# Reading a nanobody interface with a YybH family protein

The target is a YybH family protein from Pseudomonadota, possibly one domain of it. Its site combines a largely hydrophobic helical face with neighbouring strands and loops.

Target sequence: MNDHELAKAIERADQAINRRDLIALMDFYEEDATLVIEPGRFARGKKEIATAFEAIFDFFNQSLVVTQRDFHIIEGGGVALVVCNLKLTTEGKASSPVSMERQPTYVFRKSEDGGWRCLIDNSYGVDVLNMRRSMG

The binder is a nanobody, numbered sequentially along its chain, whose variable loops are CDR1, CDR2 and CDR3.

Starting sequence: EVQLQASGGGLVQPGGSLRLSCAASGISLRHNTLSWYRQAPGKQREVVATIKVDGTTNYQDSVEGRFTISRDMAKNTVYLQMNSLKPEDTAVYFCNARFSIIITVDYWGQGTQVTVSS

Folding the sequences together gives this model.
Amino acid sequence: MNDHELAKAIERADQAINRRDLIALMDFYEEDATLVIEPGRFARGKKEIATAFEAIFDFFNQSLVVTQRDFHIIEGGGVALVVCNLKLTTEGKASSPVSMERQPTYVFRKSEDGGWRCLIDNSYGVDVLNMRRSMG
Amino acid sequence: EVQLQASGGGLVQPGGSLRLSCAASGISLRHNTLSWYRQAPGKQREVVATIKVDGTTNYQDSVEGRFTISRDMAKNTVYLQMNSLKPEDTAVYFCNARFSIIITVDYWGQGTQVTVSS
């Protein structure tokens, strides 16, 4: 069971992704947030992040489903690091079916109003160091 | 079902021109980096030309100035215009579409033969 507000925030972001609700999803991010597109390539700021999500939704014909679980949260100095398990699948008649698991890392910043927003969204986690991390 | 259909190859004399086409069905190409590769007998497949989503193009040194990659998103098609063809351009040419936002997916067309010979 994960009662931390950051776990709930990530679950709400997943629900927004699964509904294709970009407006709700952008509330998850800071204005100056960074999304890792792939190792070495980034979307910076909400506008670029929204464009990236539009592209992935369109490419998978609105069939992408994300689920996150097993949240580990480390707070310090108004910032939180979150590590968890992410499952990405496609449902229905996807032209490009996908089923994969990742262990993303997130950095959240606590705003002056006391809310948390995502500053760094890195779905590759430690795999940014090595795209072929040994499965051992 | 996703398919990339490459066409437009053939036999041509040195100095001639050909235009290759690669039409996609089952996906939209507008979010993909699009490339043409070629493979001559006994050689490794090599990239010839690339056009990124933002329209930026890159060419192999040996074809720059002679080949032009372009796309028509209304027809969901990528092209390779090949001018001033040389015998060393003889190869099977392949189109590739790569999507790489969070998830990477590659699609390859079947090859089309280009032969430049007297």
């Amino acid at each position: 069971m994960n009662d931390h507000e950051l776990a709930k925030a990530i679950e709400r972001a997943d629900q927004a992704i699964n509904r294709r609700d970009l407006i709700a999803l952008m509330d998850f991010y800071e204005e100056d947030a960074t999304l890792v597109i792939e190792p070495g390539r980034f979307a910076r700021g909400k506008k670029e992040i929204a464009t990236a999500f539009e592209a992935i939704f369109d490419f998978f014909n609105q069939s992408l489903v994300v689920t996150q679980r097993d949240f580990h949260i480390i707070e310090g100095g108004g910032v939180a690091l979150v590590v968890c398990n992410l499952k990405l699948t496609t449902e229905g008649k996807a032209s490009s079916p996908v089923s994969m698991e990742r262990q993303p890392t997130y950095v959240f910043r606590k705003s002056e109003d006391g809310g948390w927003r995502c500053l760094i969204d890195n779905s590759y986690g430690v795999d940014v160091l090595n795209m072929r991390r040994s499965m051992g | 079902e996703v398919q990339l259909q490459a066409s437009g190859g053939g036999l041509v004399q040195p100095g001639g021109s050909l235009r290759l086409s690669c039409a996609a069905s089952g996906i939209s190409l507008r979010h993909n980096t699009l490339s043409w590769y070629r493979q001559a007998p006994g050689k490794q497949r090599e990239v010839v030309a690339t056009i990124k989503v933002d329209g930026t193009t890159n060419y192999q040194d040996s074809v720059e100035g002679r080949f032009t990659i372009s796309r028509d998103m209304a027809k969901n098609t990528v092209y390779l215009q090949m001018n001033s063809l040389k015998p060393e351009d003889t190869a099977v040419y392949f189109c590739n579409a790569r999507f790489s936002i969070i998830i990477t997916v590659d699609y390859w067309g079947q090859g089309t033969q280009v032969t430049v010979s007297s």

Every structure and binding effect here is predicted by computer, not measured. Each round mutates the baseline, the best design so far. Mutations are always in the binder.

## CDR3 and its neighbours

Q: What happens with F to N at position 99 and Y to W at position 107, both in CDR3?

A: The design ranks far worse, and its placement on the target becomes uncertain. Baseline F99 lies against target A55, I56 and F59, while Y107 hydrogen-bonds to target S96. Polar asparagine probably suits that oily patch poorly, though either mutation could be responsible.

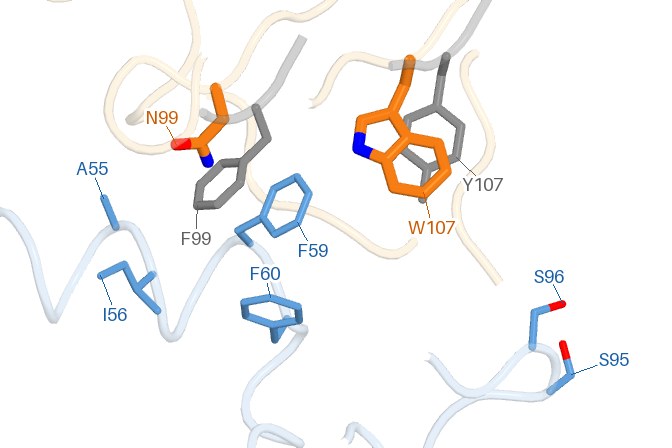
F to N at 99 and Y to W at 107 near target A55, I56, F59 and S96, with old side chains gray, new ones orange and target residues blue. Here and below, any dashes link polar atoms that lie close in one sampled model; the discussion ignores those that don't recur across predictions.

Q: How about I to L at position 103 and V to G at position 105, also in CDR3?

A: Predicted binding is sharply reduced, and no reliable complex emerges. I103 nestles among target I56, F60, L88, V98 and M100, and V105 touches target F59. Leucine branches differently and glycine removes a side chain, so both may loosen the hydrophobic fit.

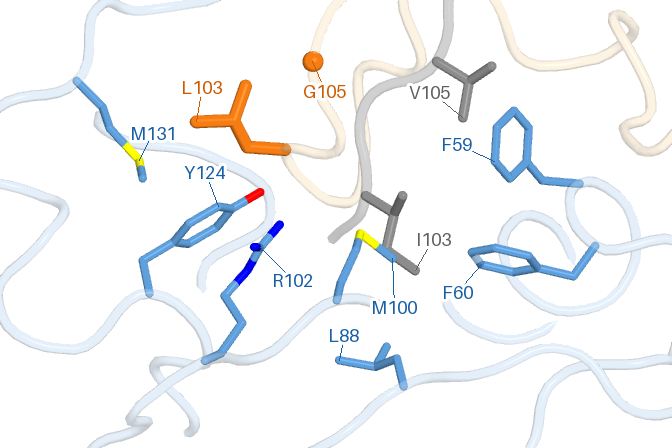
I to L at 103 and V to G at 105, with target F59, F60, L88 and M100.

Q: Suppose we combine N to D at position 32 in CDR1 with S to N at position 100 and I to P at position 102 in CDR3?

A: The trio is predicted to be very harmful, leaving no dependable binding geometry. Binder N32 only grazes target F59, and S100 hydrogen-bonds to target E38 and R41. Binder I102 pairs backbones with target I37. Proline lacks a backbone NH, making it a plausible but unproven culprit.

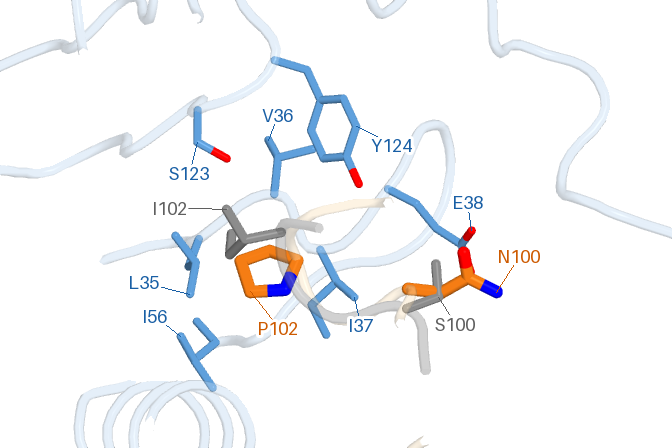
I to P at 102 and S to N at 100, with target L35, I37 and E38.

Q: What does I to M at position 102 do alone?

A: It ranks better and becomes the baseline. Methionine keeps the backbone pairing with target I37 and the packing on L35 and I56, and also reaches target A52 and F53. Backbone bonds to target R102 and Y124 give way to one with S123. The longer, flexible side chain appears to fill this hydrophobic recess more completely.

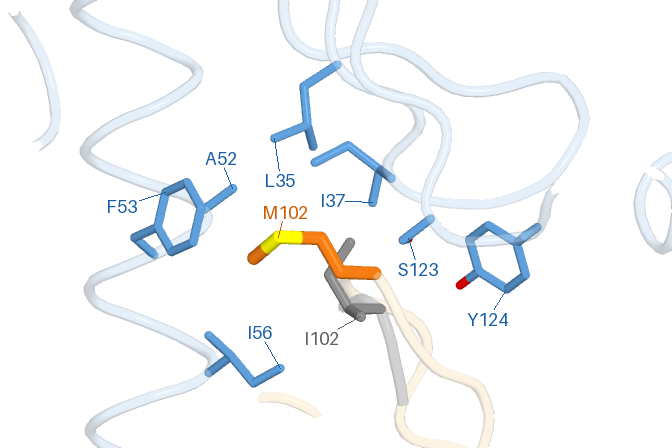
I to M at 102, with target L35, I37, A52, F53 and I56.

## The target helix and flanking loops

Q: What follows from H to V at position 31 in CDR1, with R to K at position 98 and F to Y at position 99 in CDR3?

A: They are expected to hurt badly. Valine still touches target F59 but loses histidine's contacts with A55 and D58, including a hydrogen bond it cannot make. K98 lets go of target M135, while Y99 keeps phenylalanine's partners. The losses at 31 and 98 are the likelier explanation.

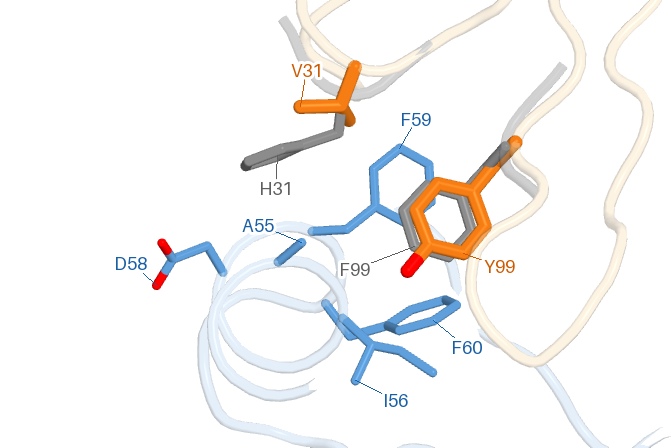
F to Y at 99 and H to V at 31, with target A55, I56, D58 and F59.

Q: And G to V at position 26 and N to R at position 32 in CDR1, plus T to F at position 104 in CDR3?

A: This design ranks far worse. Binder R32 gains target F59 and S96, but position 26 loses its backbone bond to target S95. F104 trades threonine's hydrogen bond to target Y124 for packing on M131. Binder R30 also loses its salt bridge to target D58. The new contacts seemingly cannot repay the lost polar ones.

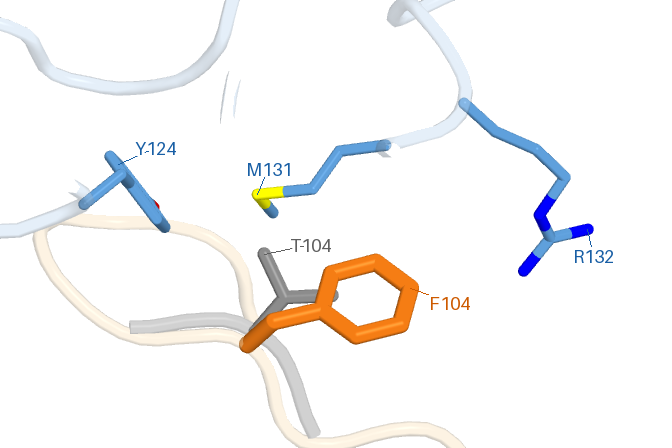
T to F at 104, with target Y124 and M131.

Q: How does CDR3 take F to W at position 99 and S to F at position 100?

A: Predicted binding is reduced. W99 adds target A55, while F100 spreads across target I37, E38 and R41, its backbone bond shifting from R41 to Y124. However, binder R30 and H31 both lose their polar links to target D58. The extra bulk may nudge CDR1 out of position.

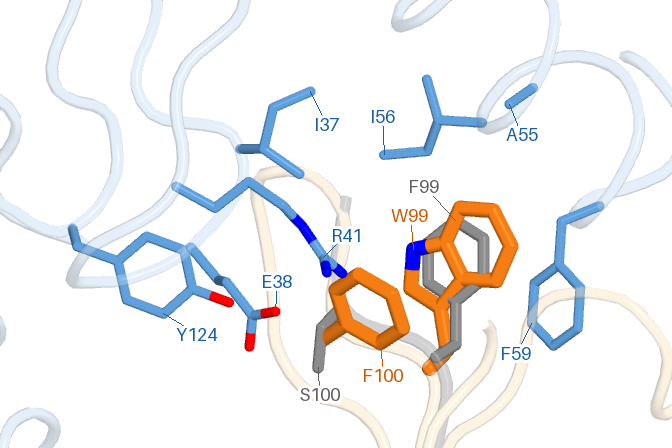
S to F at 100 and F to W at 99, with target I37, E38, R41, A55 and F59.

Q: What about I to S at position 27 in CDR1?

A: Predicted binding is essentially unchanged, so the baseline keeps isoleucine. Serine still touches target F59, and its hydroxyl bonds to that residue's backbone. Other hydrogen bonds form nearby, while binder Y107 loses its bond to target S96. The gains and losses may simply balance.

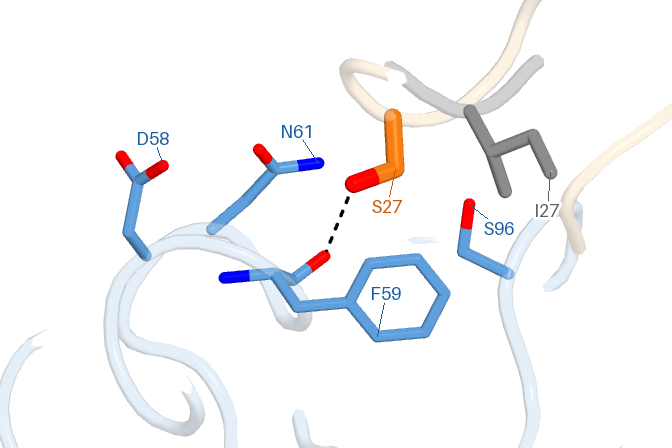
I to S at 27, with target F59, N61 and S96.

## CDR3 along the target strands

Q: What comes of F to A at position 99, S to A at position 100 and T to S at position 104?

A: The result ranks far worse, with no trustworthy docking position. Alanine removes the ring that covers target I56 and F59. Position 100 loses its hydroxyl beside target E38, and position 104, the partner of target Y124, loses a methyl group. Together these may leave the loop too little support.

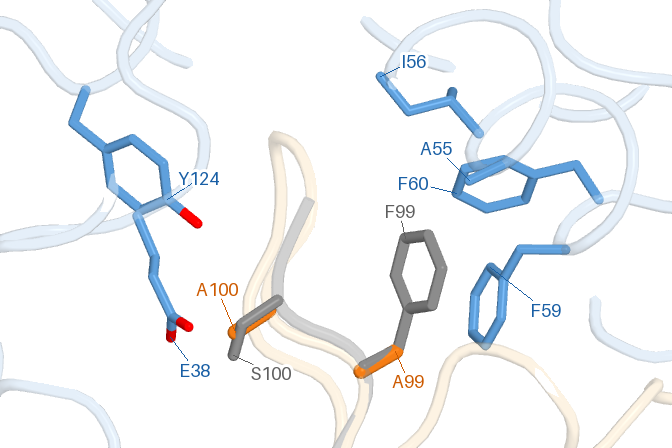
S to A at 100 and F to A at 99, with target E38, I56 and F59.

Q: And S to A at position 100 by itself?

A: It is predicted to be harmless but no improvement, and serine stays. Alanine preserves both the packing on target E38 and the backbone bond to R41. The hydroxyl therefore looks dispensable, which points to positions 99 and 104 in the previous round.

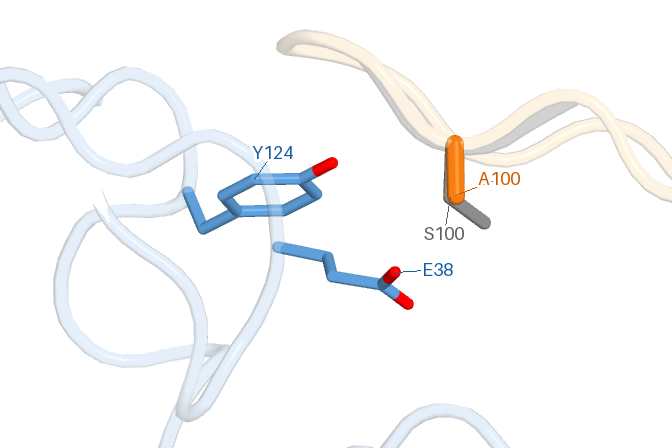
S to A at 100, with target E38 and Y124.

Q: What is the effect of M to S at position 102 and I to L at position 103?

A: Predicted binding is greatly reduced. S102 keeps its backbone bonds and adds a hydrogen bond to target V36, but gives up packing on target L35, A52, F53 and I56. L103 retains target F60 and L88 while losing I56 and M100. Hydrogen bonds apparently cannot replace this buried hydrophobic surface.

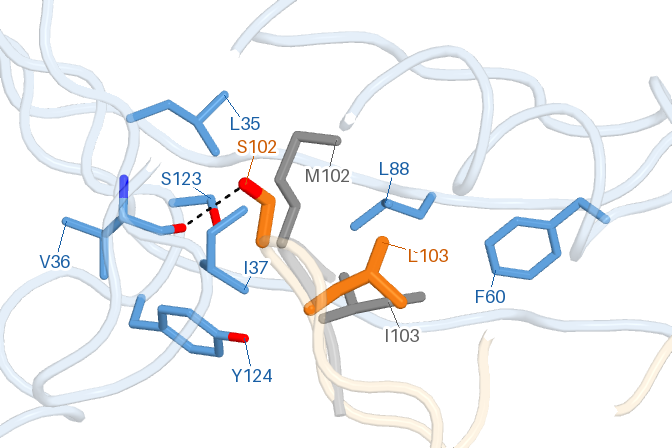
M to S at 102 and I to L at 103, with target L35, V36, I37, F60 and L88.

## Around target F59 and F60

Q: Where do R to K at position 30 in CDR1 and V to L at position 105 in CDR3 lead?

A: The pair is predicted to be helpful and joins the baseline. Lysine preserves arginine's salt bridge to target D58. Valine only brushes target M100, whereas the longer leucine settles against target F60. That contact may explain the gain, although neither mutation is tested alone.

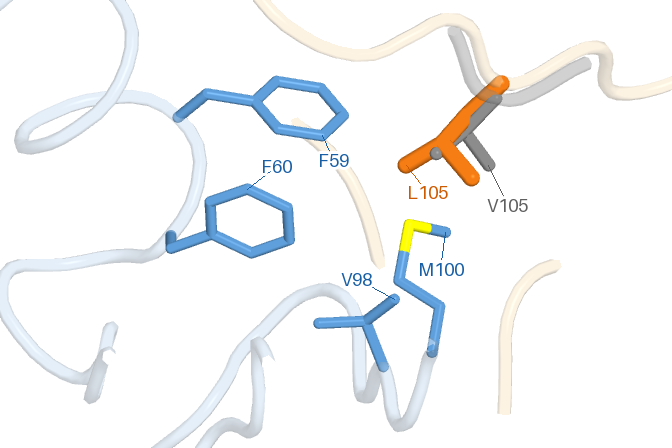
V to L at 105, with target F59, F60 and M100.

Q: How does CDR1 respond to I to N at position 27, N to L at position 32 and T to A at position 33?

A: The design ranks better, and all three carry forward. Like isoleucine, N27 touches target F59, but its amide also hydrogen-bonds to that residue's backbone and to target S96. L32 turns a glancing contact with F59 into hydrophobic packing. Position 33 has no lasting target contact either way, so 27 and 32 are the likelier contributors.

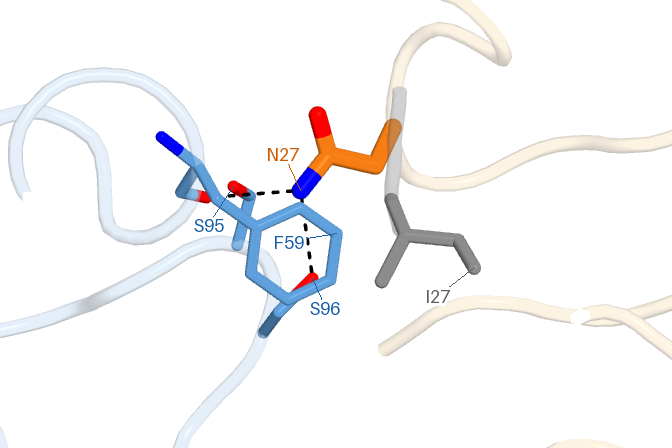
I to N at 27, with target F59, S95 and S96.

Q: What if we make K to L at position 30 in CDR1, with F to P at position 99 and I to V at position 101 in CDR3?

A: These are expected to hurt severely, and the complex cannot be modelled with confidence. Leucine cannot form lysine's salt bridge to target D58. Proline removes the ring lying on target I56 and F59, and valine shortens the side chain facing target I37 and A52. Any of these could contribute.

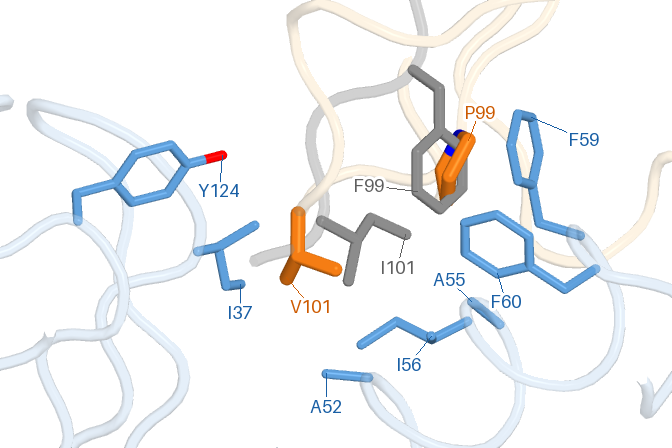
I to V at 101 and F to P at 99, with target I37, A52, I56 and F59.

Q: What does L to W at position 105 bring?

A: On its own, it ranks far worse. Tryptophan leaves target F60 for V98 and M100, and binder I103 loses its hold on target I56 and L88. The large ring seems to unseat its neighbour, suggesting limited room here.

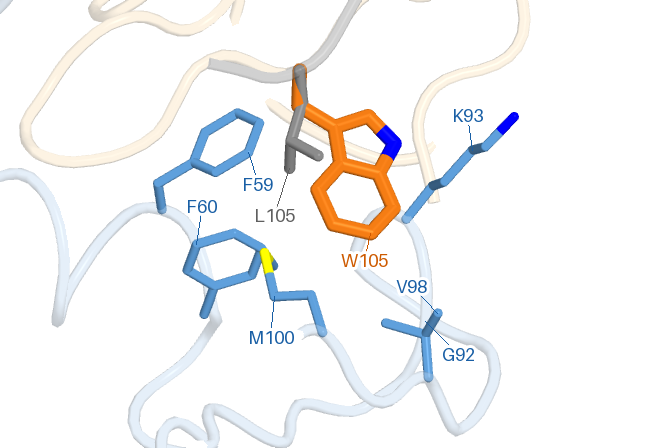
L to W at 105, with target F60, V98 and M100.

Q: What about N to D at position 27 in CDR1, N to D at position 58 in CDR2 and I to T at position 101 in CDR3?

A: Predicted binding is reduced. D27 keeps the bond to target S96 and touches S95 but loses F59, perhaps because aspartate cannot donate a hydrogen bond to its backbone. Binder position 58 loses only faint contacts with target M135 and G136. T101 still meets target I37 and A52, though with a more polar side chain.

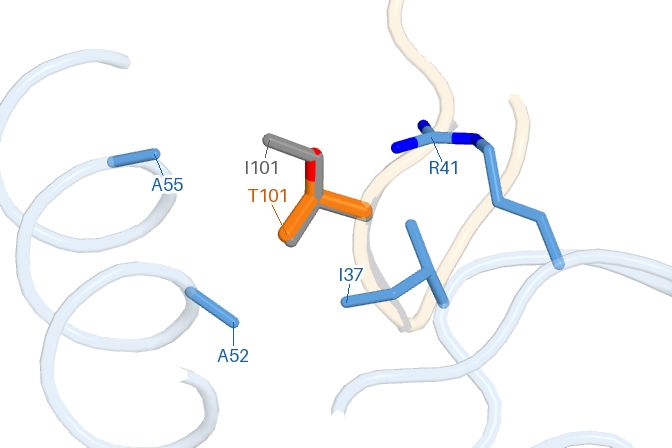
I to T at 101, with target I37 and A52.

## What this target wants

The best design carries N27, K30, L32, A33, M102 and L105. It ranks far better than the start, and its interface is predicted with confidence.

Final sequence: EVQLQASGGGLVQPGGSLRLSCAASGNSLKHLALSWYRQAPGKQREVVATIKVDGTTNYQDSVEGRFTISRDMAKNTVYLQMNSLKPEDTAVYFCNARFSIMITLDYWGQGTQVTVSS

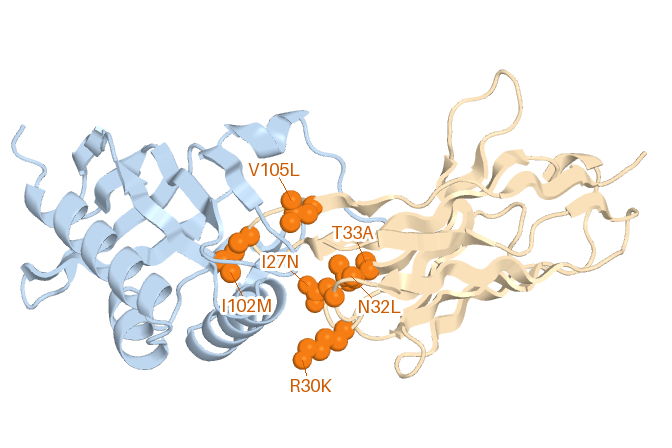
The whole final complex, with the target pale blue, the binder pale orange and side chains that differ from the start as orange spheres.

The predictions favor a hydrophobic CDR3 paired by its backbone with target I37. Methionine at 102 has the clearest support, reaching target A52 and F53. Around it, the favored binder keeps F99 on the helix, isoleucines at 101 and 103, a small residue at 100, T104 bonded to target Y124 and a medium-sized leucine at 105.

In CDR1, they favor a positive charge at 30 and histidine at 31 facing target D58, with asparagine at 27 and leucine at 32 beside target F59. They argue against tryptophan at 105 and, less conclusively because the mutations come in groups, against removing the ring at 99, serine or proline at 102, leucine at 103, and bulk that disrupts the links to target D58.